The target is a DUF2058 family protein from Oligoflexus, possibly a single domain of it, and the binder is a 63-residue helical minibinder.

Target sequence: MSLRDQLLKSGLADKNQAKKAEKEAKKRQHQQLLSPDAIKDEISKEIAERNRRQQEADRERNRLLEEERRKREGIHRAMDIMVAGDLRESAAEIPYYFIHRENRISEILVTEVQQMQLAEGSLAIVSFDPDFRYFLVDASNAEKISSCAPHFVLCWHQTAA

Starting binder: SIIEILEKEVEEKFDKLKKKGSPKIKANLKELEDYYKNRKKEGKDDEKELKALLKVLDKLEAQ

Here is the predicted structure of the unmutated complex.
Amino acid sequence: MSLRDQLLKSGLADKNQAKKAEKEAKKRQHQQLLSPDAIKDEISKEIAERNRRQQEADRERNRLLEEERRKREGIHRAMDIMVAGDLRESAAEIPYYFIHRENRISEILVTEVQQMQLAEGSLAIVSFDPDFRYFLVDASNAEKISSCAPHFVLCWHQTAA
Amino acid sequence: SIIEILEKEVEEKFDKLKKKGSPKIKANLKELEDYYKNRKKEGKDDEKELKALLKVLDKLEAQ
Repeated sequence: MSLRDQLLKSGLADKNQAKKAEKEAKKRQHQQLLSPDAIKDEISKEIAERNRRQQEADRERNRLLEEERRKREGIHRAMDIMVAGDLRESAAEIPYYFIHRENRISEILVTEVQQMQLAEGSLAIVSFDPDFRYFLVDASNAEKISSCAPHFVLCWHQTAA
Repeated sequence: SIIEILEKEVEEKFDKLKKKGSPKIKANLKELEDYYKNRKKEGKDDEKELKALLKVLDKLEAQ
């Protein structure tokens, strides 16, 4: 309860004393609103909020950039494995049909042994987009490719647990 | 409809190959049948794709 309120409640307060107390309260309130310290505090809060928003945006941007770098590194690693481990033979004449990720039927030429190996899950068909070049790799390389660029594994019959 | 006729032909060919086809096409055949069933379930079959699938099944039968 303010000093002004106590004086008014008593009913004995001189009108002049009540006016002085009201003046002092209004003056104090007005000085707080125009105080250089209060203006500085409000500006500082606004700057800090902008800085928090900027820091959050920077953290998100950095997270996205790091994700893109990891994706690119995985893609390059998978492409190297495909090229180095490609088992396609120029004499292969048997079309092996599989579903390309774009929901269409594609083919790769394989030998009779490779046809059985694909059916058994010992071989896989892999490709990096968008070239539609298909590579034939063994299960060990298919697993390595799947770990770093799983979208490139197009056909791998992993039916046995 | 032409779609329904082609779907019946595809299904008959799958049944035939599952019964009489070589073991070496079994996994390939299963993958193609799963693809077909999913597209039919989603209502996405069309005449060109069904005819292309029939040609593939004919080539698998010849193996």

The site runs along the target's strand residues P95, Y96, Y97, I99 and I105, bordered by loop residues E102, N103 and H157 and helix residues Q115 and A119. The binder faces it with helices 2 and 3.

All structures and outcomes here come from computational prediction and assessment of the interface, not from measurement. Each variant is built on and compared with the parent, the best design so far. Substitutions are always in the binder, and the residues they contact belong to the target.

## Variant 1

On helix 2, K24 forms a salt bridge with E112 and touches Q115, while A27 rests against A119 and H157. What do K24H and A27T do?

Result: Predicted binding is essentially unchanged, and the parent stays. H24 trades the salt bridge for a hydrogen bond to Q115, and T27 keeps alanine's partners. The salt bridge appears dispensable.

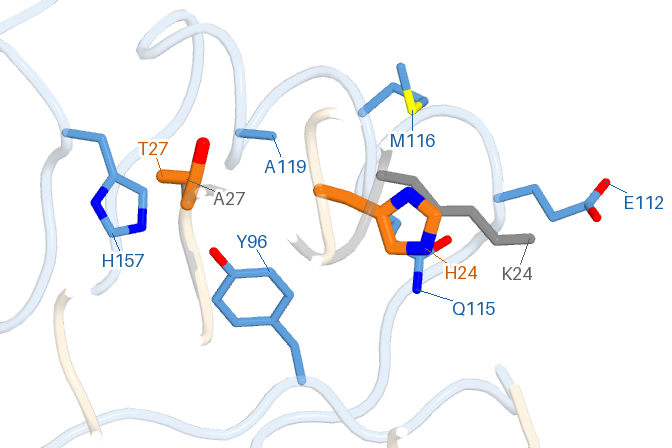
K24H and A27T near E112, Q115, A119 and H157, with old side chains gray, new ones orange and target residues blue. Throughout, dashed lines are the polar contacts of just the one model drawn; the text goes by what most predictions agree on, which may be fewer bonds.

## Variant 2

Y35, on helix 2, lies against I99, N103 and I105 and hydrogen-bonds to the N103 backbone. How does Y35K fare alongside K24Y?

Result: The variant is a poorer predicted binder. Y24 touches Q115 and M116 but loses the salt bridge. K35 keeps I99 and bonds to the E102 backbone, leaving N103 and I105. A flexible, charged chain probably covers these isoleucines less well than a ring.

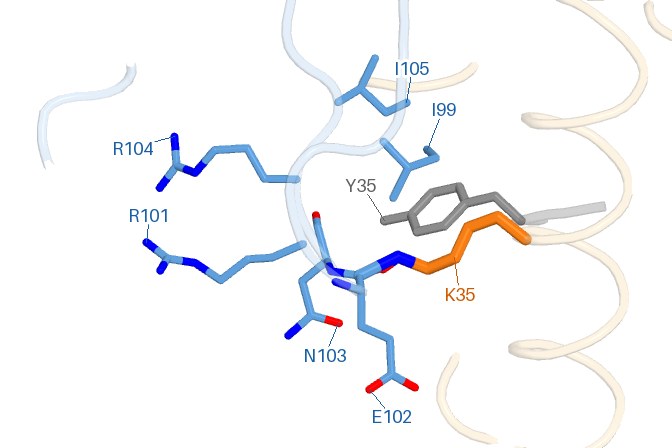
Y35K with target I99, E102, N103 and I105.

## Variant 3

N28, on helix 2, touches Y96 and Y97 and hydrogen-bonds to the Y97 backbone. V56, on helix 3, also meets Y97. What follows from N28S with V56F?

Result: This pair is predicted to bind more weakly. S28 keeps the hydrogen bond but loses packing against Y97. F56 adds I105, yet L53 loses that same partner, so the ring may displace existing contacts.

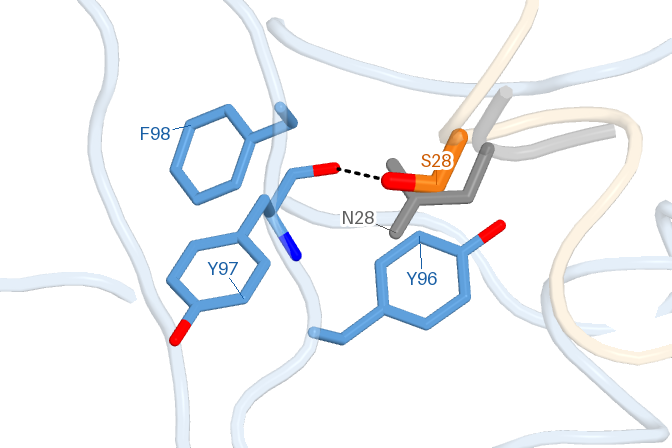
N28S with target Y96, Y97 and F98.

## Variant 4

E31, on helix 2, touches F98, I99 and H157 and bonds to the I99 backbone. What happens when E31D shortens it and Y35F removes the nearby tyrosine's hydroxyl?

Result: The variant is a far better predicted binder and becomes the parent. D31 leaves F98 and I99, touching and hydrogen-bonding to H157. F35 retains I99, N103 and I105 without the backbone bond. A nonpolar ring may suit the isoleucines better, though either substitution could drive the gain.

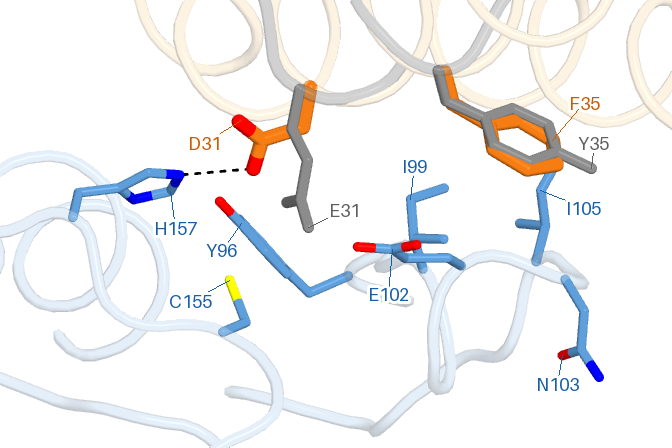
E31D and Y35F with target I99, N103, I105 and H157.

## Variant 5

In the new parent, A27 touches A119, and L60 on helix 3 lies against Y97. How do the polar replacements A27N and L60R compare?

Result: They are predicted to bind far more weakly. N27 bonds to the A119 backbone and touches H157, and R60 bonds to the P95 backbone. These gains apparently cannot repay the separation of positions 28 and 60 from Y97, and of D31 from H157.

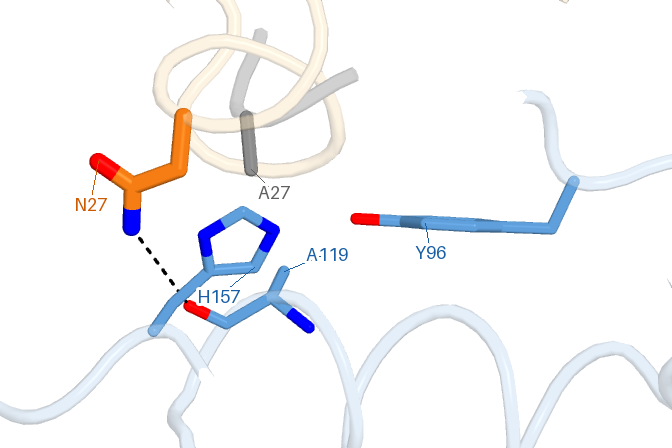
A27N with target Y96, A119 and H157.

## Variant 6

N28 bonds to the Y97 backbone, and F35 covers I99, N103 and I105. What is the effect of N28Y with F35I?

Result: This is a much poorer predicted binder, with no reliable placement on the target. New contacts cannot be read, but tyrosine may crowd the strand, or isoleucine may fail to replace the flat ring.

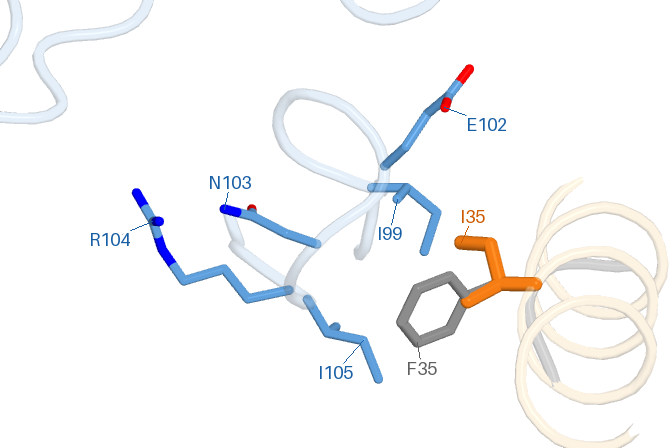
F35I, with the variant overlaid on the parent's pose, near target I99, N103 and I105.

## Variant 7

At those same positions, facing Y97 and the isoleucines, what does N28Y do when paired with F35V?

Result: Predicted binding is again far weaker, and the binder's position is uncertain. Both variants introduce Y28 and remove the ring at 35, so the two possible causes cannot be separated.

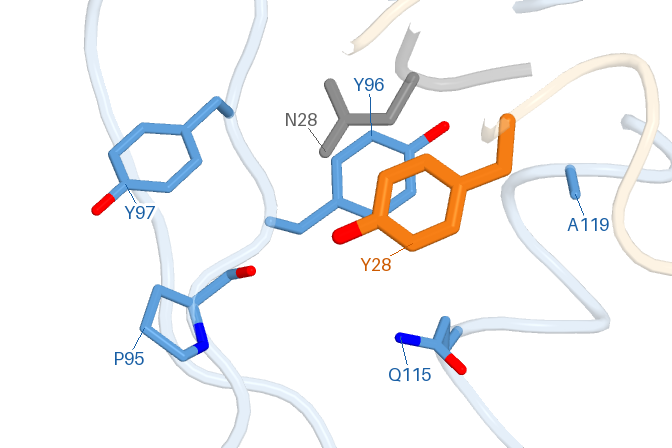
N28Y with target P95, Y96 and Y97.

## Variant 8

A27 touches A119, and L32 on helix 2 touches I105. How do A27L and L32I, both nonpolar, affect the design?

Result: They make a poorer predicted binder. L27 adds H157, but D31 loses it, and the K24 salt bridge breaks. I32 only grazes Y97, I99 and I105. Leucine may be too bulky at 27, and branching near the backbone may limit reach at 32.

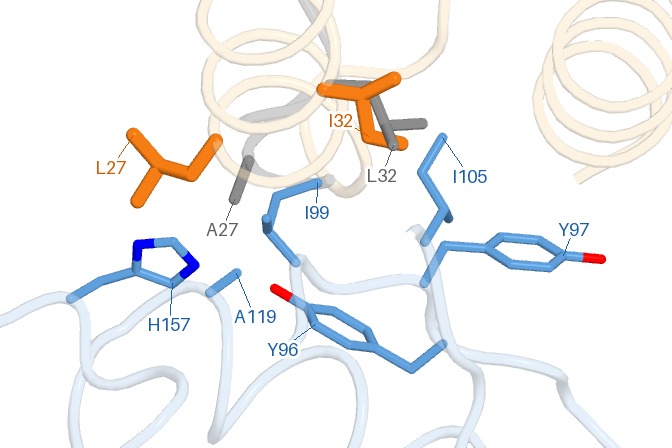
A27L and L32I with target Y97, I99, I105, A119 and H157.

## Variant 9

R39, on helix 2, only brushes N103. What happens when R39I accompanies A27G, which removes the methyl group facing A119?

Result: The design is predicted to bind more weakly. G27 leaves A119 and hardly meets Y96 and H157, while I39 has no lasting partner. The K24 salt bridge and D31 hydrogen bond disappear. Glycine probably offers too little surface and may loosen the helix.

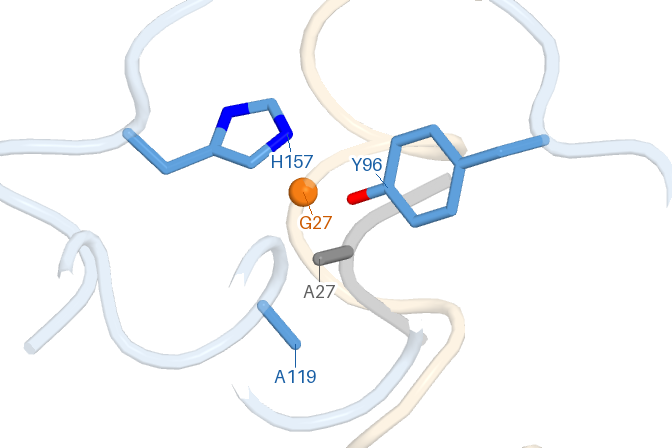
A27G with target Y96, A119 and H157.

## Variant 10

A27 sits against A119, and D31 touches and hydrogen-bonds to H157. What comes of introducing amides with A27Q and D31N?

Result: The variant is a far poorer predicted binder. Both amides hydrogen-bond to H157, and Q27 touches it and A119, although N31 no longer packs against the histidine. The contacts do not explain so large a drop.

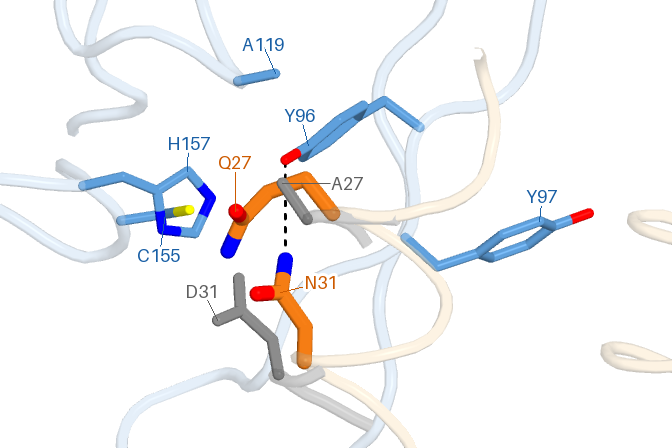
A27Q and D31N with target Y96, A119 and H157.

## Variant 11

R39 lies at the fringe near N103, and V56 meets Y97. How does the charged pair R39E and V56R fare?

Result: It is predicted to bind much more weakly. E39 stays marginal. R56 touches Y97 and I105, but L53 loses I105, K59 loses Y97 and D31 stops packing against H157. A long, charged chain probably disrupts this largely nonpolar patch.

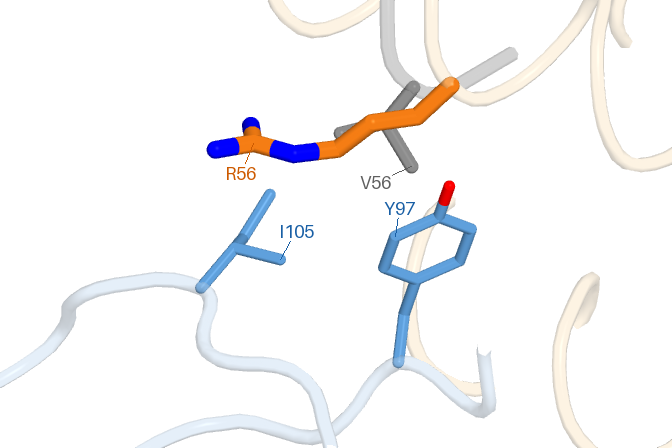
V56R with target Y97 and I105.

## Variant 12

On helix 3, L53 contacts I105 and V56 contacts Y97. What do L53R and V56L do?

Result: They give a poorer predicted binder. L56 spans Y97 and I105, but R53 finds no stable partner. A27 also leaves A119, and D31 leaves H157. Losing the leucine at 53, enlarging 56, or both may be responsible.

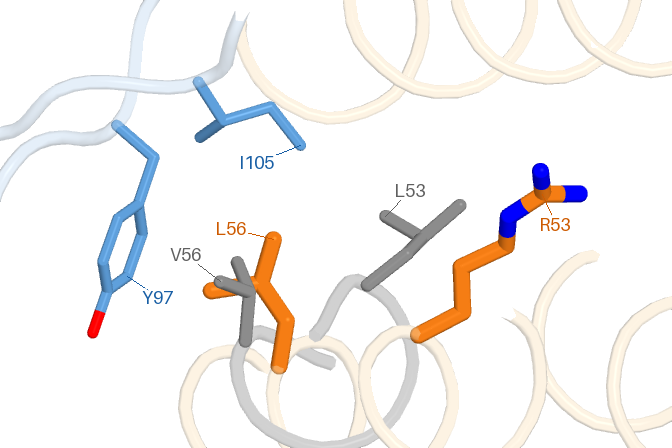
L53R and V56L with target Y97 and I105.

## Variant 13

K24 pairs with E112, and L60 rests on Y97. What is the effect of the hydrophobic substitutions K24L and L60W?

Result: Predicted binding is far weaker, and the binder shifts on the target. L24 touches M116 and W60 keeps Y97, but the contacts of A27 with A119 and N28 with Y97 loosen. Since the salt bridge seemed dispensable earlier, tryptophan's bulk is the likelier cause.

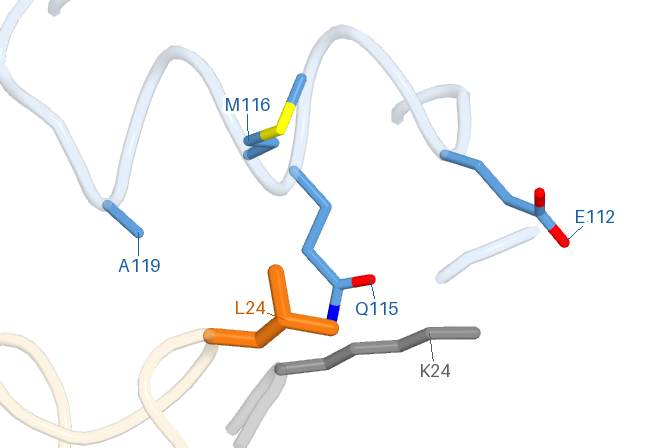
K24L with target E112, Q115 and M116.

## Variant 14

A27 touches A119, while N28 touches Y96 and Y97 and bonds to the Y97 backbone. How does A27P with N28Q compare?

Result: This variant is predicted to bind more tightly and becomes the parent. P27 meets both A119 and H157. Q28 keeps Y96 and the backbone bond, though not the Y97 packing. The K24 salt bridge and D31's close contacts with H157 are lost. Proline often disrupts helices, but near the start of one it can be tolerated, and its compact ring may fit here. Neither substitution is tested alone.

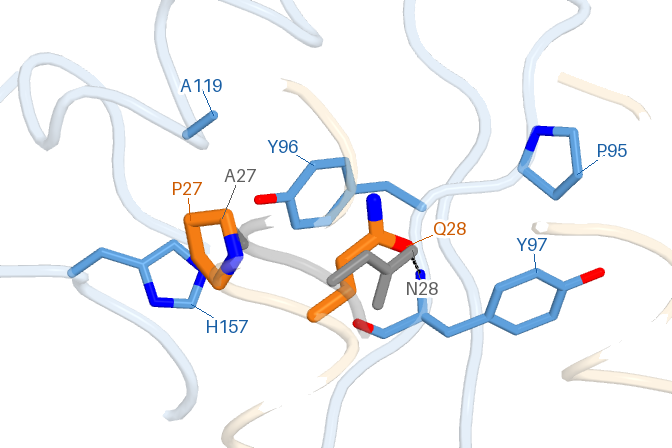
A27P and N28Q with target Y96, Y97, A119 and H157.

## Variant 15

L32 touches I105, and R39 skims N103. What happens with L32F and R39A?

Result: The variant is a poorer predicted binder. F32 reaches Y97, F98, I99 and I105, A39 has no consistent contact, and L60 loses Y97. The ring may push helix 3 away, although R39 could matter more than its light contact suggests.

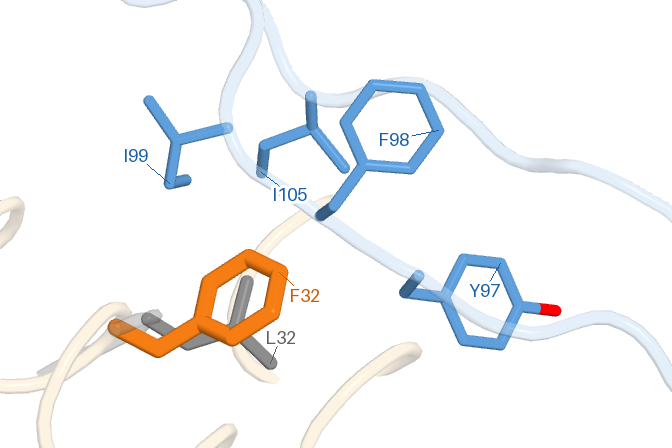
L32F with target Y97, F98, I99 and I105.

## Variant 16

Neither D46, in a loop, nor E61, on helix 3, has a lasting target contact. What do D46S and E61A do?

Result: Predicted binding stays about level, and the parent is kept. Both new residues remain off the interface, which probably explains why removing these charges matters little.

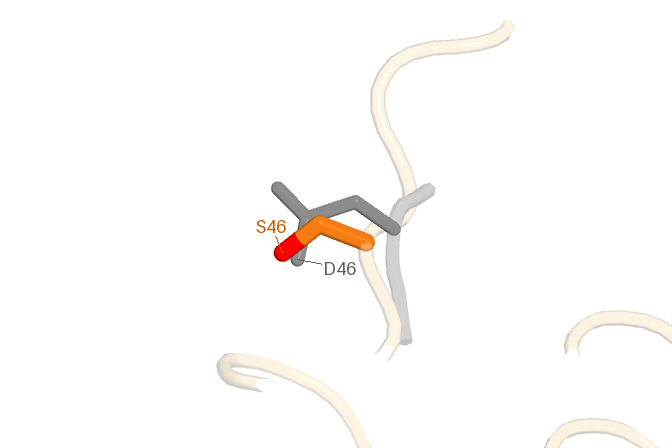
D46S, with no target residue close enough to be drawn.

## Variant 17

In this parent, K24 touches Q115, and D31 only grazes I99, C155 and H157. How do K24R and D31L fare?

Result: The variant is a comparable predicted binder and does not replace the parent. R24 adds M116, and L31 settles against F98 and H157. Aspartate does not appear essential in this background.

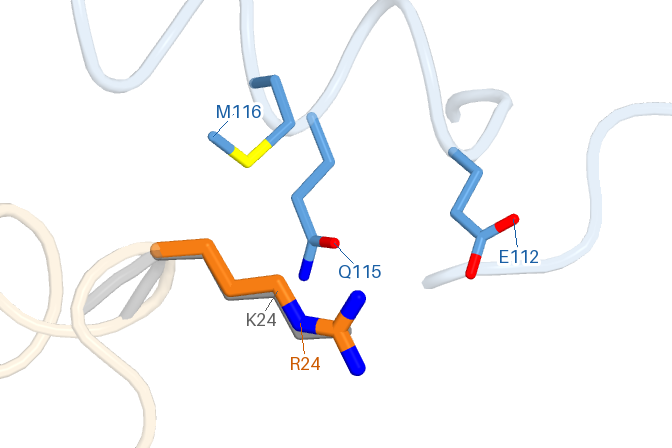
K24R with target E112, Q115 and M116.

## Variant 18

Q28 touches Y96 and bonds to the Y97 backbone, while V56 lies against Y97. What follows from Q28V with V56W?

Result: This pair is predicted to bind far more weakly. V28 touches both tyrosines, but its side chain cannot hydrogen-bond. W56 meets Y97 and I105. The missing bond and the added bulk are both plausible causes.

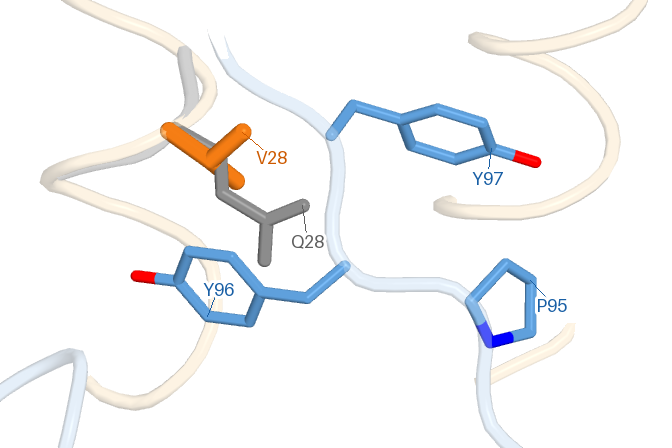
Q28V with target P95, Y96 and Y97.

## What this target wants

The best design is variant 14, carrying A27P, N28Q, E31D and Y35F. It is a far better predicted binder than the start, with a confidently modelled interface.

Final binder: SIIEILEKEVEEKFDKLKKKGSPKIKPQLKDLEDFYKNRKKEGKDDEKELKALLKVLDKLEAQ

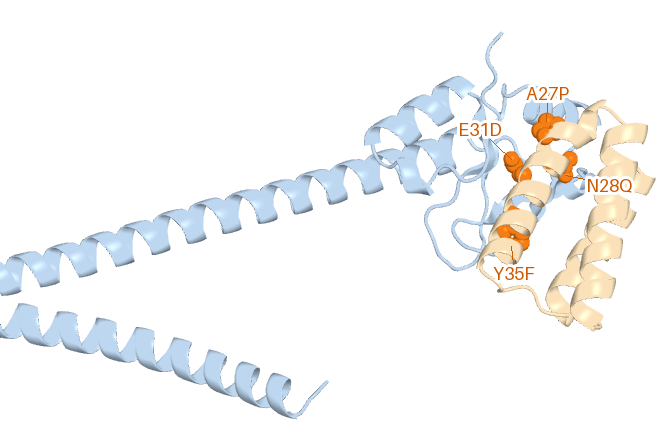
The final complex, with the target pale blue, the binder pale orange and side chains that differ from the start as orange spheres.

Because substitutions come in pairs, preferences at single positions are inferences. On helix 2, the predictions favor a compact side chain such as proline at 27, against A119 and H157, and a polar amide at 28 that bonds to the Y97 backbone. Leucine at 32 and phenylalanine at 35 cover I105, with the ring also reaching I99 and N103. On helix 3, V56, K59 and L60 gather around Y97, and Q63 beyond them bonds to Q115 and the P95 backbone. Positions 24 and 31 allow some variety, and 46 and 61 appear tolerant.

The predictions argue against glycine, leucine or amides at 27, tyrosine or valine at 28, losing the ring at 35, and replacing L32 or L53. Every variant that enlarges 56 or 60 is a poorer predicted binder. Extra contacts often come at a neighbor's expense, so the predictions favor side chains that fit the available space and preserve the packing around Y97 and I105.